The target is an SHSP domain-containing protein from Acidobacteriota.

Target sequence: MPVNRRLRPSQRLWCPAADVYRTNDGWIVKVDLAGVNAEDIEVSLSDRTLVISGVRRDASCGEGVTTYRLEITYSRFEKAIRFPCNIEDAHLARDYRDGLLILHLRRSNTEDCD

Starting antibody Fv, numbered sequentially along each chain: VH: QVQLQESGPGLVKPSETLSLTCTVSGFSLTTFSTHWVRQAPGKGLEWLGVISPSGRTKYNTPFTSRLTISVDTSKNQFSLKLSSVTAADTAVYYCARENDGILYHWGQGTLVTVSS VL: EIVLTQSPDFQSVTPKEKVTITCRASQSVEEDLHWYQQKPDQSPKLLIKHVTILMSGIPSRFSGSGSGTDFTLTINSLEAEDAATYYCQQGHSKPFTFGQGTKLEIK

Backbone model:
Amino acid sequence: MPVNRRLRPSQRLWCPAADVYRTNDGWIVKVDLAGVNAEDIEVSLSDRTLVISGVRRDASCGEGVTTYRLEITYSRFEKAIRFPCNIEDAHLARDYRDGLLILHLRRSNTEDCD
Amino acid sequence: QVQLQESGPGLVKPSETLSLTCTVSGFSLTTFSTHWVRQAPGKGLEWLGVISPSGRTKYNTPFTSRLTISVDTSKNQFSLKLSSVTAADTAVYYCARENDGILYHWGQGTLVTVSS
Amino acid sequence: EIVLTQSPDFQSVTPKEKVTITCRASQSVEEDLHWYQQKPDQSPKLLIKHVTILMSGIPSRFSGSGSGTDFTLTINSLEAEDAATYYCQQGHSKPFTFGQGTKLEIK
Repeated sequence: MPVNRRLRPSQRLWCPAADVYRTNDGWIVKVDLAGVNAEDIEVSLSDRTLVISGVRRDASCGEGVTTYRLEITYSRFEKAIRFPCNIEDAHLARDYRDGLLILHLRRSNTEDCD
Repeated sequence: QVQLQESGPGLVKPSETLSLTCTVSGFSLTTFSTHWVRQAPGKGLEWLGVISPSGRTKYNTPFTSRLTISVDTSKNQFSLKLSSVTAADTAVYYCARENDGILYHWGQGTLVTVSS
Repeated sequence: EIVLTQSPDFQSVTPKEKVTITCRASQSVEEDLHWYQQKPDQSPKLLIKHVTILMSGIPSRFSGSGSGTDFTLTINSLEAEDAATYYCQQGHSKPFTFGQGTKLEIK
């Protein structure tokens, strides 16, 4: 196993890539979560911060295999996105398809932006 | 491991204030919103209110004049005070942690009886 | 306030039968509808989030469907350990609300 400063590949923290778009009534966030099961995705909105977190589990490759090259991180993941506006009361709509999480944040009538 | 634990007196007199504390571990009250939910004996679940990490609160409409939820992040505790209680406030009280409108983790619940 | 109405309130069911519990919202909650199981003297336990997503460790005989205002929890082959009260909950808007509950008993 690697030394404790860096976890082995299956135990490293993975920070997924994300795109953020501004819309007329809020935001769209796209997160690349390839290989993550929908039940393992958690989303938290608090104040100005959106956190997407969970675990990417290693699917069995079957018995009788040895490793040759490991490049995919199978670990817990966390992505934090800070917004210029308070998003705590935003409505969150979710679509998860083909390993891509798409979040729509729609703000209420109250504006609280910097 | 996320845990929530309710504590407080099991018996409260009518017209007095019901006061409960939820002690949390395995997560930070500076990161997650936390809720109070109650269940009268033999009845369904009733949402009471929420406190956010920033200290903002929202209360269910019938309780806005009687309910206060507060947080003490240094003690990993948040609390409920419900004033002017009656027998209708007899219930099991739960604290819970929320993600995205979902109550993933619940305390074990504590029964509070309002009786003279 | 969004009212959630469950049906039925109570059902006594033979093992291995299919059980269907409905939840109707007074206005659209989109996909912000979640299902909990509560056994006697226990806290509620999350079964299904966002209508259809089965939580880890929950048996595959449980499933959810619906959208908007009409939702269904299905148990395809009831087991004895499924005797409990089931609640739907909307997380669409505050105040959050629960259905009145559906109690299942095993014959």

All structures and binding outcomes here are computed, not measured.

## Round 1

The swap H:p.Pro53His replaces a CDR-H2 proline that rests against target Ser46 (H: and L: mark the antibody's heavy and light chains; unprefixed residues are the target's). The variant is predicted to bind far more weakly than its parent, the best design so far, which stays in place unless beaten. No reliable pose emerges; histidine may be too bulky here.

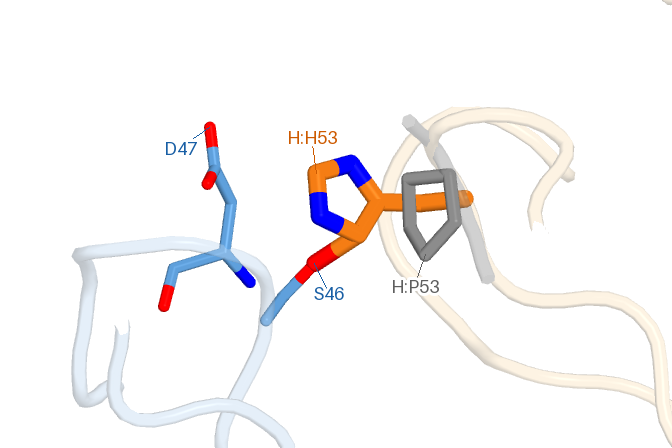
H:p.Pro53His near Ser46 and Asp47, with the old side chain gray, the new one orange and target residues blue. The close-ups each come from a single predicted structure, whose polar contacts are dashed; some don't hold up in repeat predictions, and the text doesn't count them.

## Round 2

H:p.Ser52His changes a hydrogen-bond partner of Glu88, while L:p.Asp32Tyr replaces an aspartate that hydrogen-bonds to His91 and salt-bridges to Arg94. Predicted binding is much weaker, and the pose is uncertain. Either ring could crowd the site, and tyrosine also gives up a negative charge.

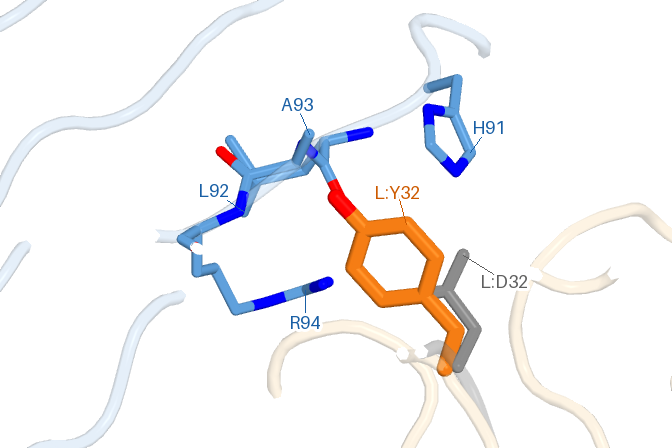
L:p.Asp32Tyr laid onto the parent's pose, with His91, Leu92, Ala93 and Arg94.

## Round 3

H:p.Arg97Lys alters the CDR-H3 residue that forms a salt bridge with Glu42. The variant is predicted to bind about as tightly as the parent and is not kept. Lysine preserves the bridge, and H:Asn99 gains contacts with Glu42 and Val43. Positive charge seems to matter more here than arginine's shape.

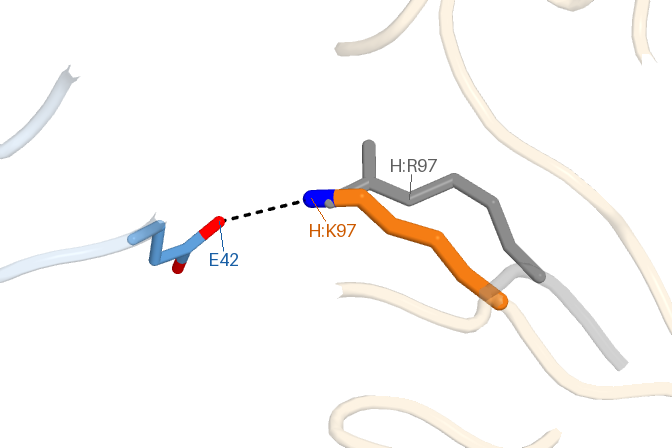
H:p.Arg97Lys beside Glu42.

## Round 4

L:p.His50Gln replaces a CDR-L2 histidine that lies against Arg94 and hydrogen-bonds to it. Modelled binding weakens sharply, with no dependable pose. Glutamine can also form hydrogen bonds, so the flat ring is probably what is missed.

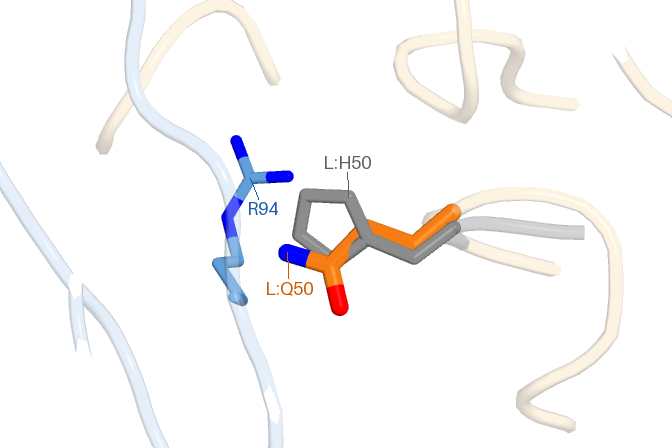
L:p.His50Gln beside Arg94.

## Round 5

L:p.Glu30Asp shortens a side chain that reaches His91 and Arg106. Alongside it, L:p.Lys49Ala removes a framework lysine that hydrogen-bonds to the backbone of Glu39 and Ile41. The pair is predicted to bind far more weakly and cannot be placed reliably. Reduced reach, lost backbone bonds or both could be responsible.

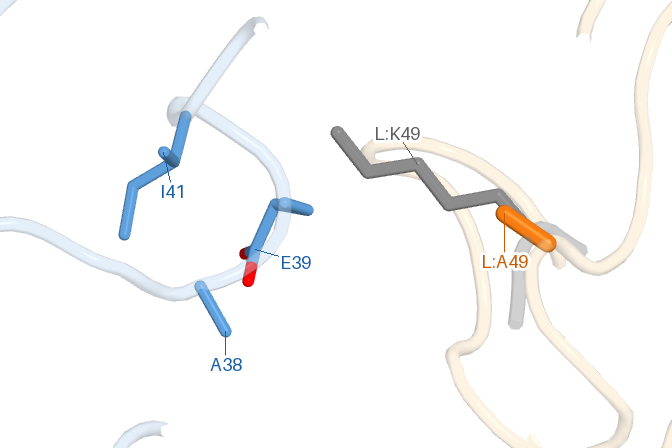
L:p.Lys49Ala with Ala38, Glu39 and Ile41.

## Round 6

L:p.Asp32Asn changes only the CDR-L1 aspartate that engages His91 and Arg94. This variant is expected to bind much more weakly, and its contacts are uncertain. Asparagine is similar in size but neutral, which suggests that the charge facing Arg94 is important.

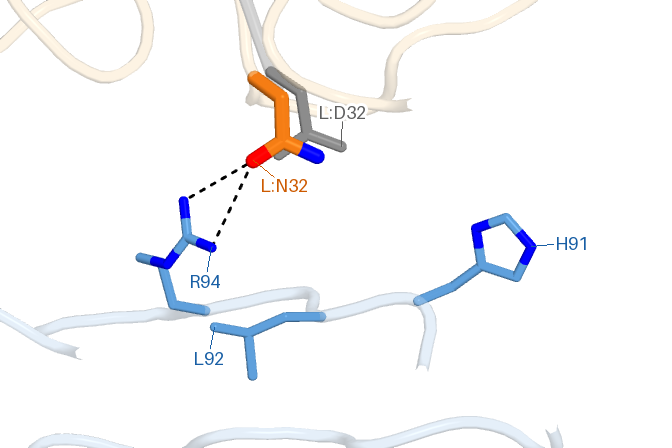
L:p.Asp32Asn with His91, Leu92 and Arg94.

## Round 7

In CDR-L3, L:p.His92Tyr replaces a ring that touches His91 and hydrogen-bonds to it. The variant is predicted to bind more tightly and becomes the parent. Tyrosine stays against His91 without the hydrogen bond, and H:Arg56 loses its salt bridge to Asp89. A larger ring may fit better, though the contacts alone do not explain the gain.

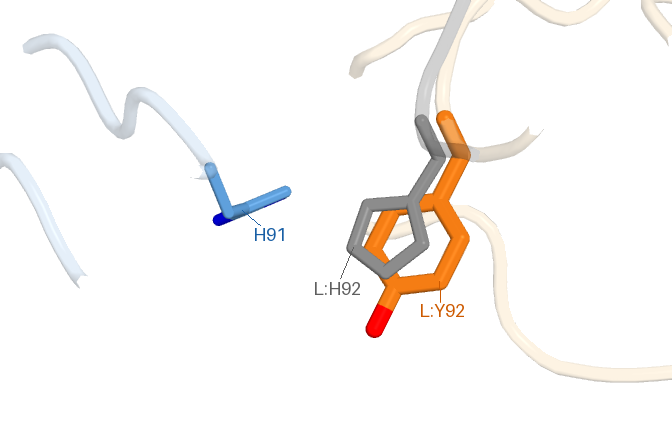
L:p.His92Tyr next to His91.

## Round 8

L:p.Ile53Val trims a CDR-L2 side chain nestled against Ala38 and Glu39. Binding is predicted to be weaker. Valine touches both residues, and H:Lys58 gains a salt bridge to Asp89, but the smaller side chain probably buries less surface.

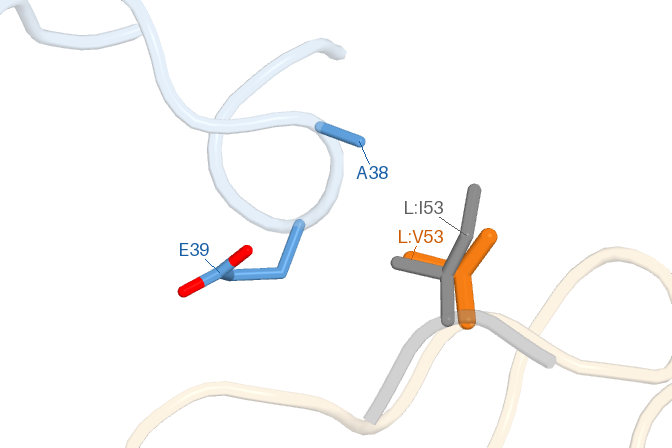
L:p.Ile53Val with Ala38 and Glu39.

## Round 9

L:p.Tyr92Ser exchanges the ring lying against His91 for a small polar side chain. Computed binding is far weaker, and no trustworthy pose results. A hydroxyl alone appears unable to replace the surface that tyrosine or histidine supplies.

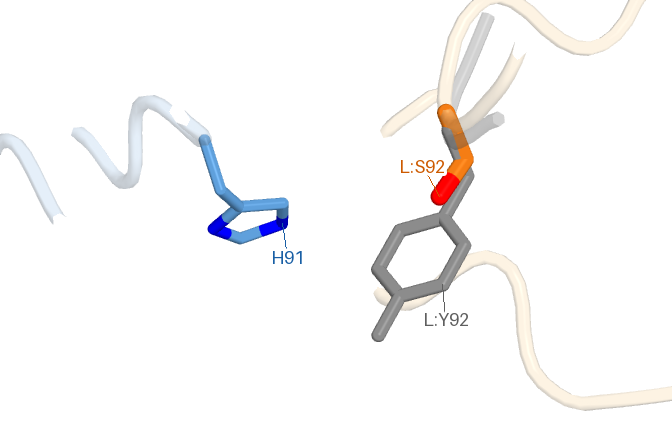
L:p.Tyr92Ser next to His91.

## Round 10

H:p.Ser52Asn and H:p.Ser54Asn enlarge two CDR-H2 serines, each hydrogen-bonded to Glu88 in the parent. The variant is predicted to bind much more weakly. Both asparagines still bond to Glu88, so the contacts leave the drop unexplained; the loop may accommodate larger residues poorly.

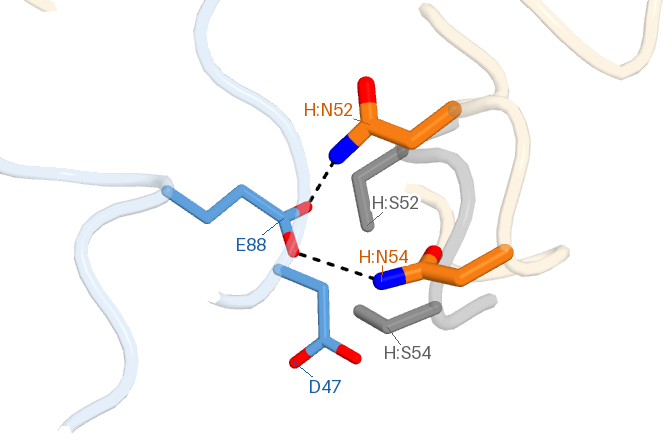
H:p.Ser52Asn and H:p.Ser54Asn with Asp47 and Glu88.

## Round 11

This round combines H:p.Phe32Asp, H:p.Pro53Val and L:p.Leu54Asn. The phenylalanine, in CDR-H1, leans on Ser44, the proline meets Ser46, and the leucine only grazes Glu39. The combination is predicted to bind more tightly, and all three swaps carry forward.

H:Val53 and L:Asn54 keep their predecessors' contacts, while H:Asp32 sits near the like-charged Glu42. H:Thr31 now meets Val51, and H:Asn99 shifts its hydrogen bond from Glu42 to the Val43 backbone. These adjustments may offset the repulsion, but no single swap can be credited.

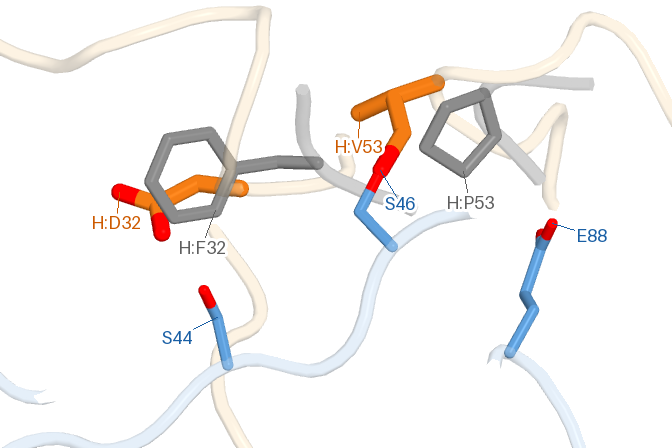
H:p.Pro53Val and H:p.Phe32Asp with Ser44, Ser46 and Glu88.

## Round 12

H:p.Val53Pro puts proline back where valine touches Ser46. Predicted binding tightens, making this the parent. Proline keeps that contact, H:Arg56 gains a salt bridge to Glu88, and H:Asp32 is no longer close to Glu42. The previous round's adjustments at H:Thr31 and H:Asn99 reverse. Proline's rigidity may shape the loop better than valine or histidine can.

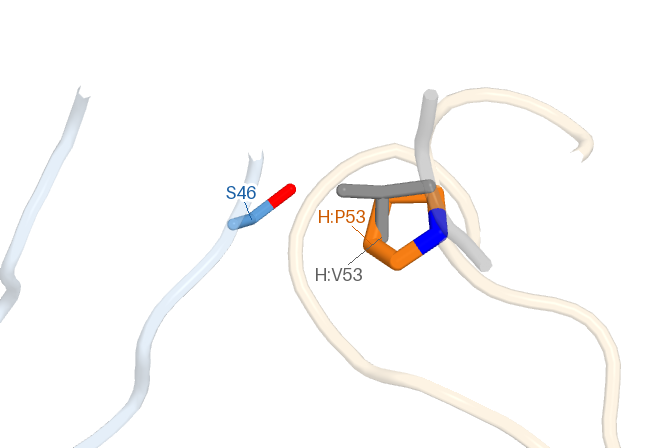
H:p.Val53Pro beside Ser46.

## Round 13

L:p.Ile53Leu changes the branching against Ala38 and Glu39, and L:p.Tyr92Arg replaces the ring at His91. The variant is predicted to bind far more weakly, with no reliable pose. Losing the ring would fit round 9, but leucine may contribute too.

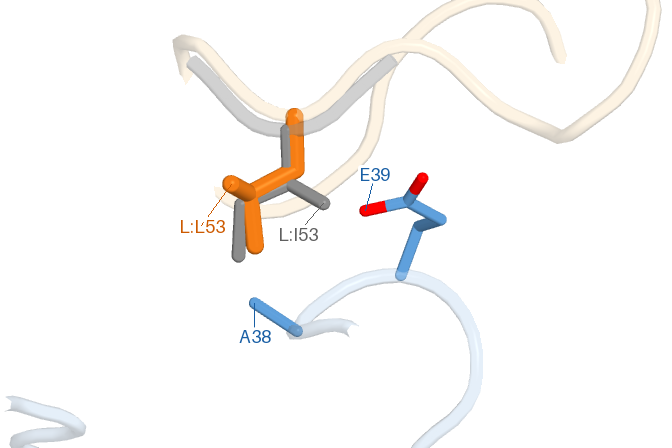
L:p.Ile53Leu with Ala38 and Glu39.

## Round 14

H:p.Asp32Phe replaces an aspartate with no stable target contact, while H:p.Asn99Ala removes a CDR-H3 amide that bonds to Glu42 and touches Ser44. The pair is predicted to bind more tightly and becomes the parent.

H:Phe32 rests on Ser44 again, and H:Ala99 just brushes Glu42 and Val43. H:Thr31 meets Val51 and makes a backbone hydrogen bond to Ser44, while H:Ser54 switches its bond from Glu88 to Asp47. CDR-H1 may now sit closer to the target's strands, though the two swaps' shares cannot be separated.

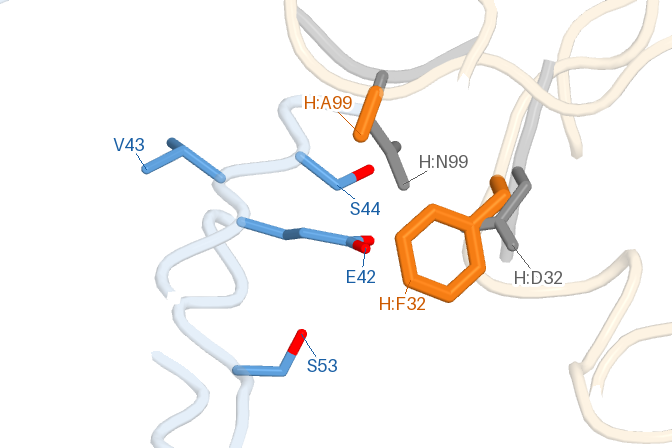
H:p.Asn99Ala and H:p.Asp32Phe with Glu42, Val43, Ser44 and Ser53.

## Round 15

L:p.Asn54Leu restores leucine at a position that only skims Glu39. Predicted binding is essentially unchanged, so the parent keeps asparagine. Leucine makes equally little contact, which probably explains the tolerance, although H:Ser54 loses its bond to Asp47.

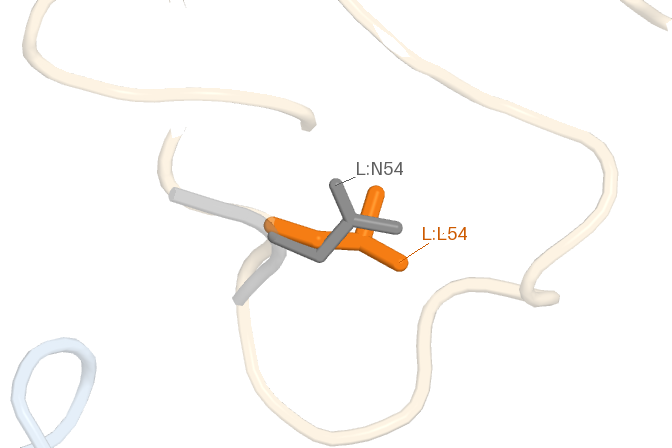
L:p.Asn54Leu, with no target residue near enough to draw.

## Round 16

H:p.Arg56His replaces the salt-bridge partner of Glu88, and L:p.Met55Arg changes a residue in marginal contact with Glu39. The variant is expected to bind much more weakly. H:His56 merely grazes Asp47, and L:Arg55 finds no lasting partner. The lost bridge is a plausible cause, but neither swap is tested alone.

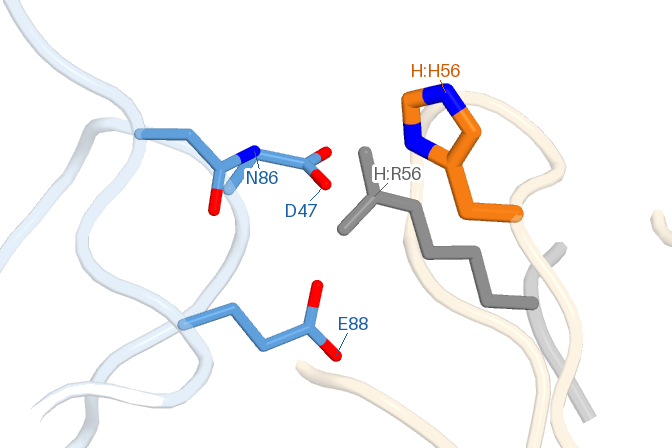
H:p.Arg56His with Asp47, Asn86 and Glu88.

## Round 17

H:p.Phe32Ser removes the ring on Ser44, and H:p.Ser54Thr adds a methyl group to the serine bonded to Asp47. The pair is predicted to bind more weakly. H:Ser32 makes no consistent contact, H:Thr54 touches Asp47 without the hydrogen bond, and H:Thr31 lets go of Ser44 and Val51. A looser hold by either loop could explain the result.

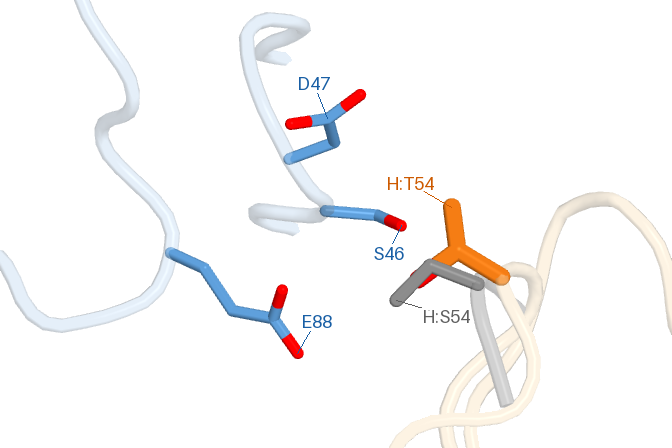
H:p.Ser54Thr with Ser46, Asp47 and Glu88.

## What the predictions favor

The best design overall comes from round 14. It carries H:p.Asn99Ala, L:p.Leu54Asn and L:p.His92Tyr, has a confidently modelled interface, and is predicted to bind far more tightly than the start.

Its sequence: VH: QVQLQESGPGLVKPSETLSLTCTVSGFSLTTFSTHWVRQAPGKGLEWLGVISPSGRTKYNTPFTSRLTISVDTSKNQFSLKLSSVTAADTAVYYCAREADGILYHWGQGTLVTVSS VL: EIVLTQSPDFQSVTPKEKVTITCRASQSVEEDLHWYQQKPDQSPKLLIKHVTINMSGIPSRFSGSGSGTDFTLTINSLEAEDAATYYCQQGYSKPFTFGQGTKLEIK

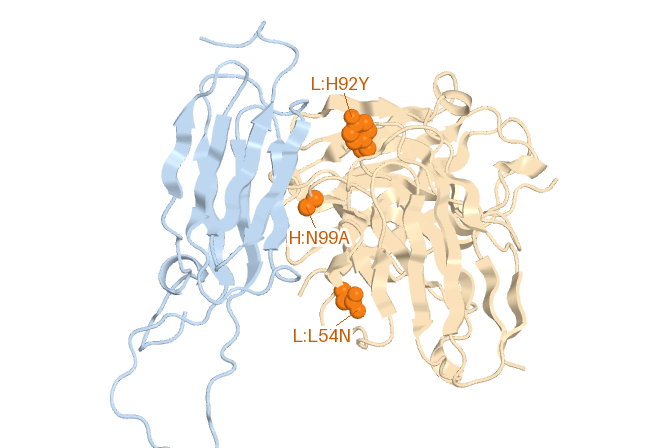
The whole final complex, with the target pale blue, the antibody pale orange and side chains that differ from the start as orange spheres.

On the light chain, the predictions favor a negative charge at L:Asp32 and a ring at L:His50, both facing Arg94. They also favor aromatic L:Tyr92 against His91 and the full bulk of L:Ile53 against Ala38 and Glu39. Single swaps support each of these choices, whereas L:Glu30 and L:Lys49 are supported only as a pair.

On the heavy chain, they favor rigid H:Pro53 at Ser46 and accept either arginine or lysine opposite Glu42. Combined swaps point less firmly to aromatic H:Phe32, small H:Ala99, compact H:Ser52 and H:Ser54, and positive H:Arg56 near Glu88. H:Asp100 bonds to the Val43 backbone and pairs with Arg94, but is never varied.

The predictions argue against neutralizing the charge of L:Asp32, removing the rings beside His91 and Arg94, or adding bulk to the small CDR-H2 residues. Peripheral L:Asn54 offers more freedom. Hydrogen bonds alone are a poor guide, since predicted binding can tighten when one is lost and weaken sharply when they are kept.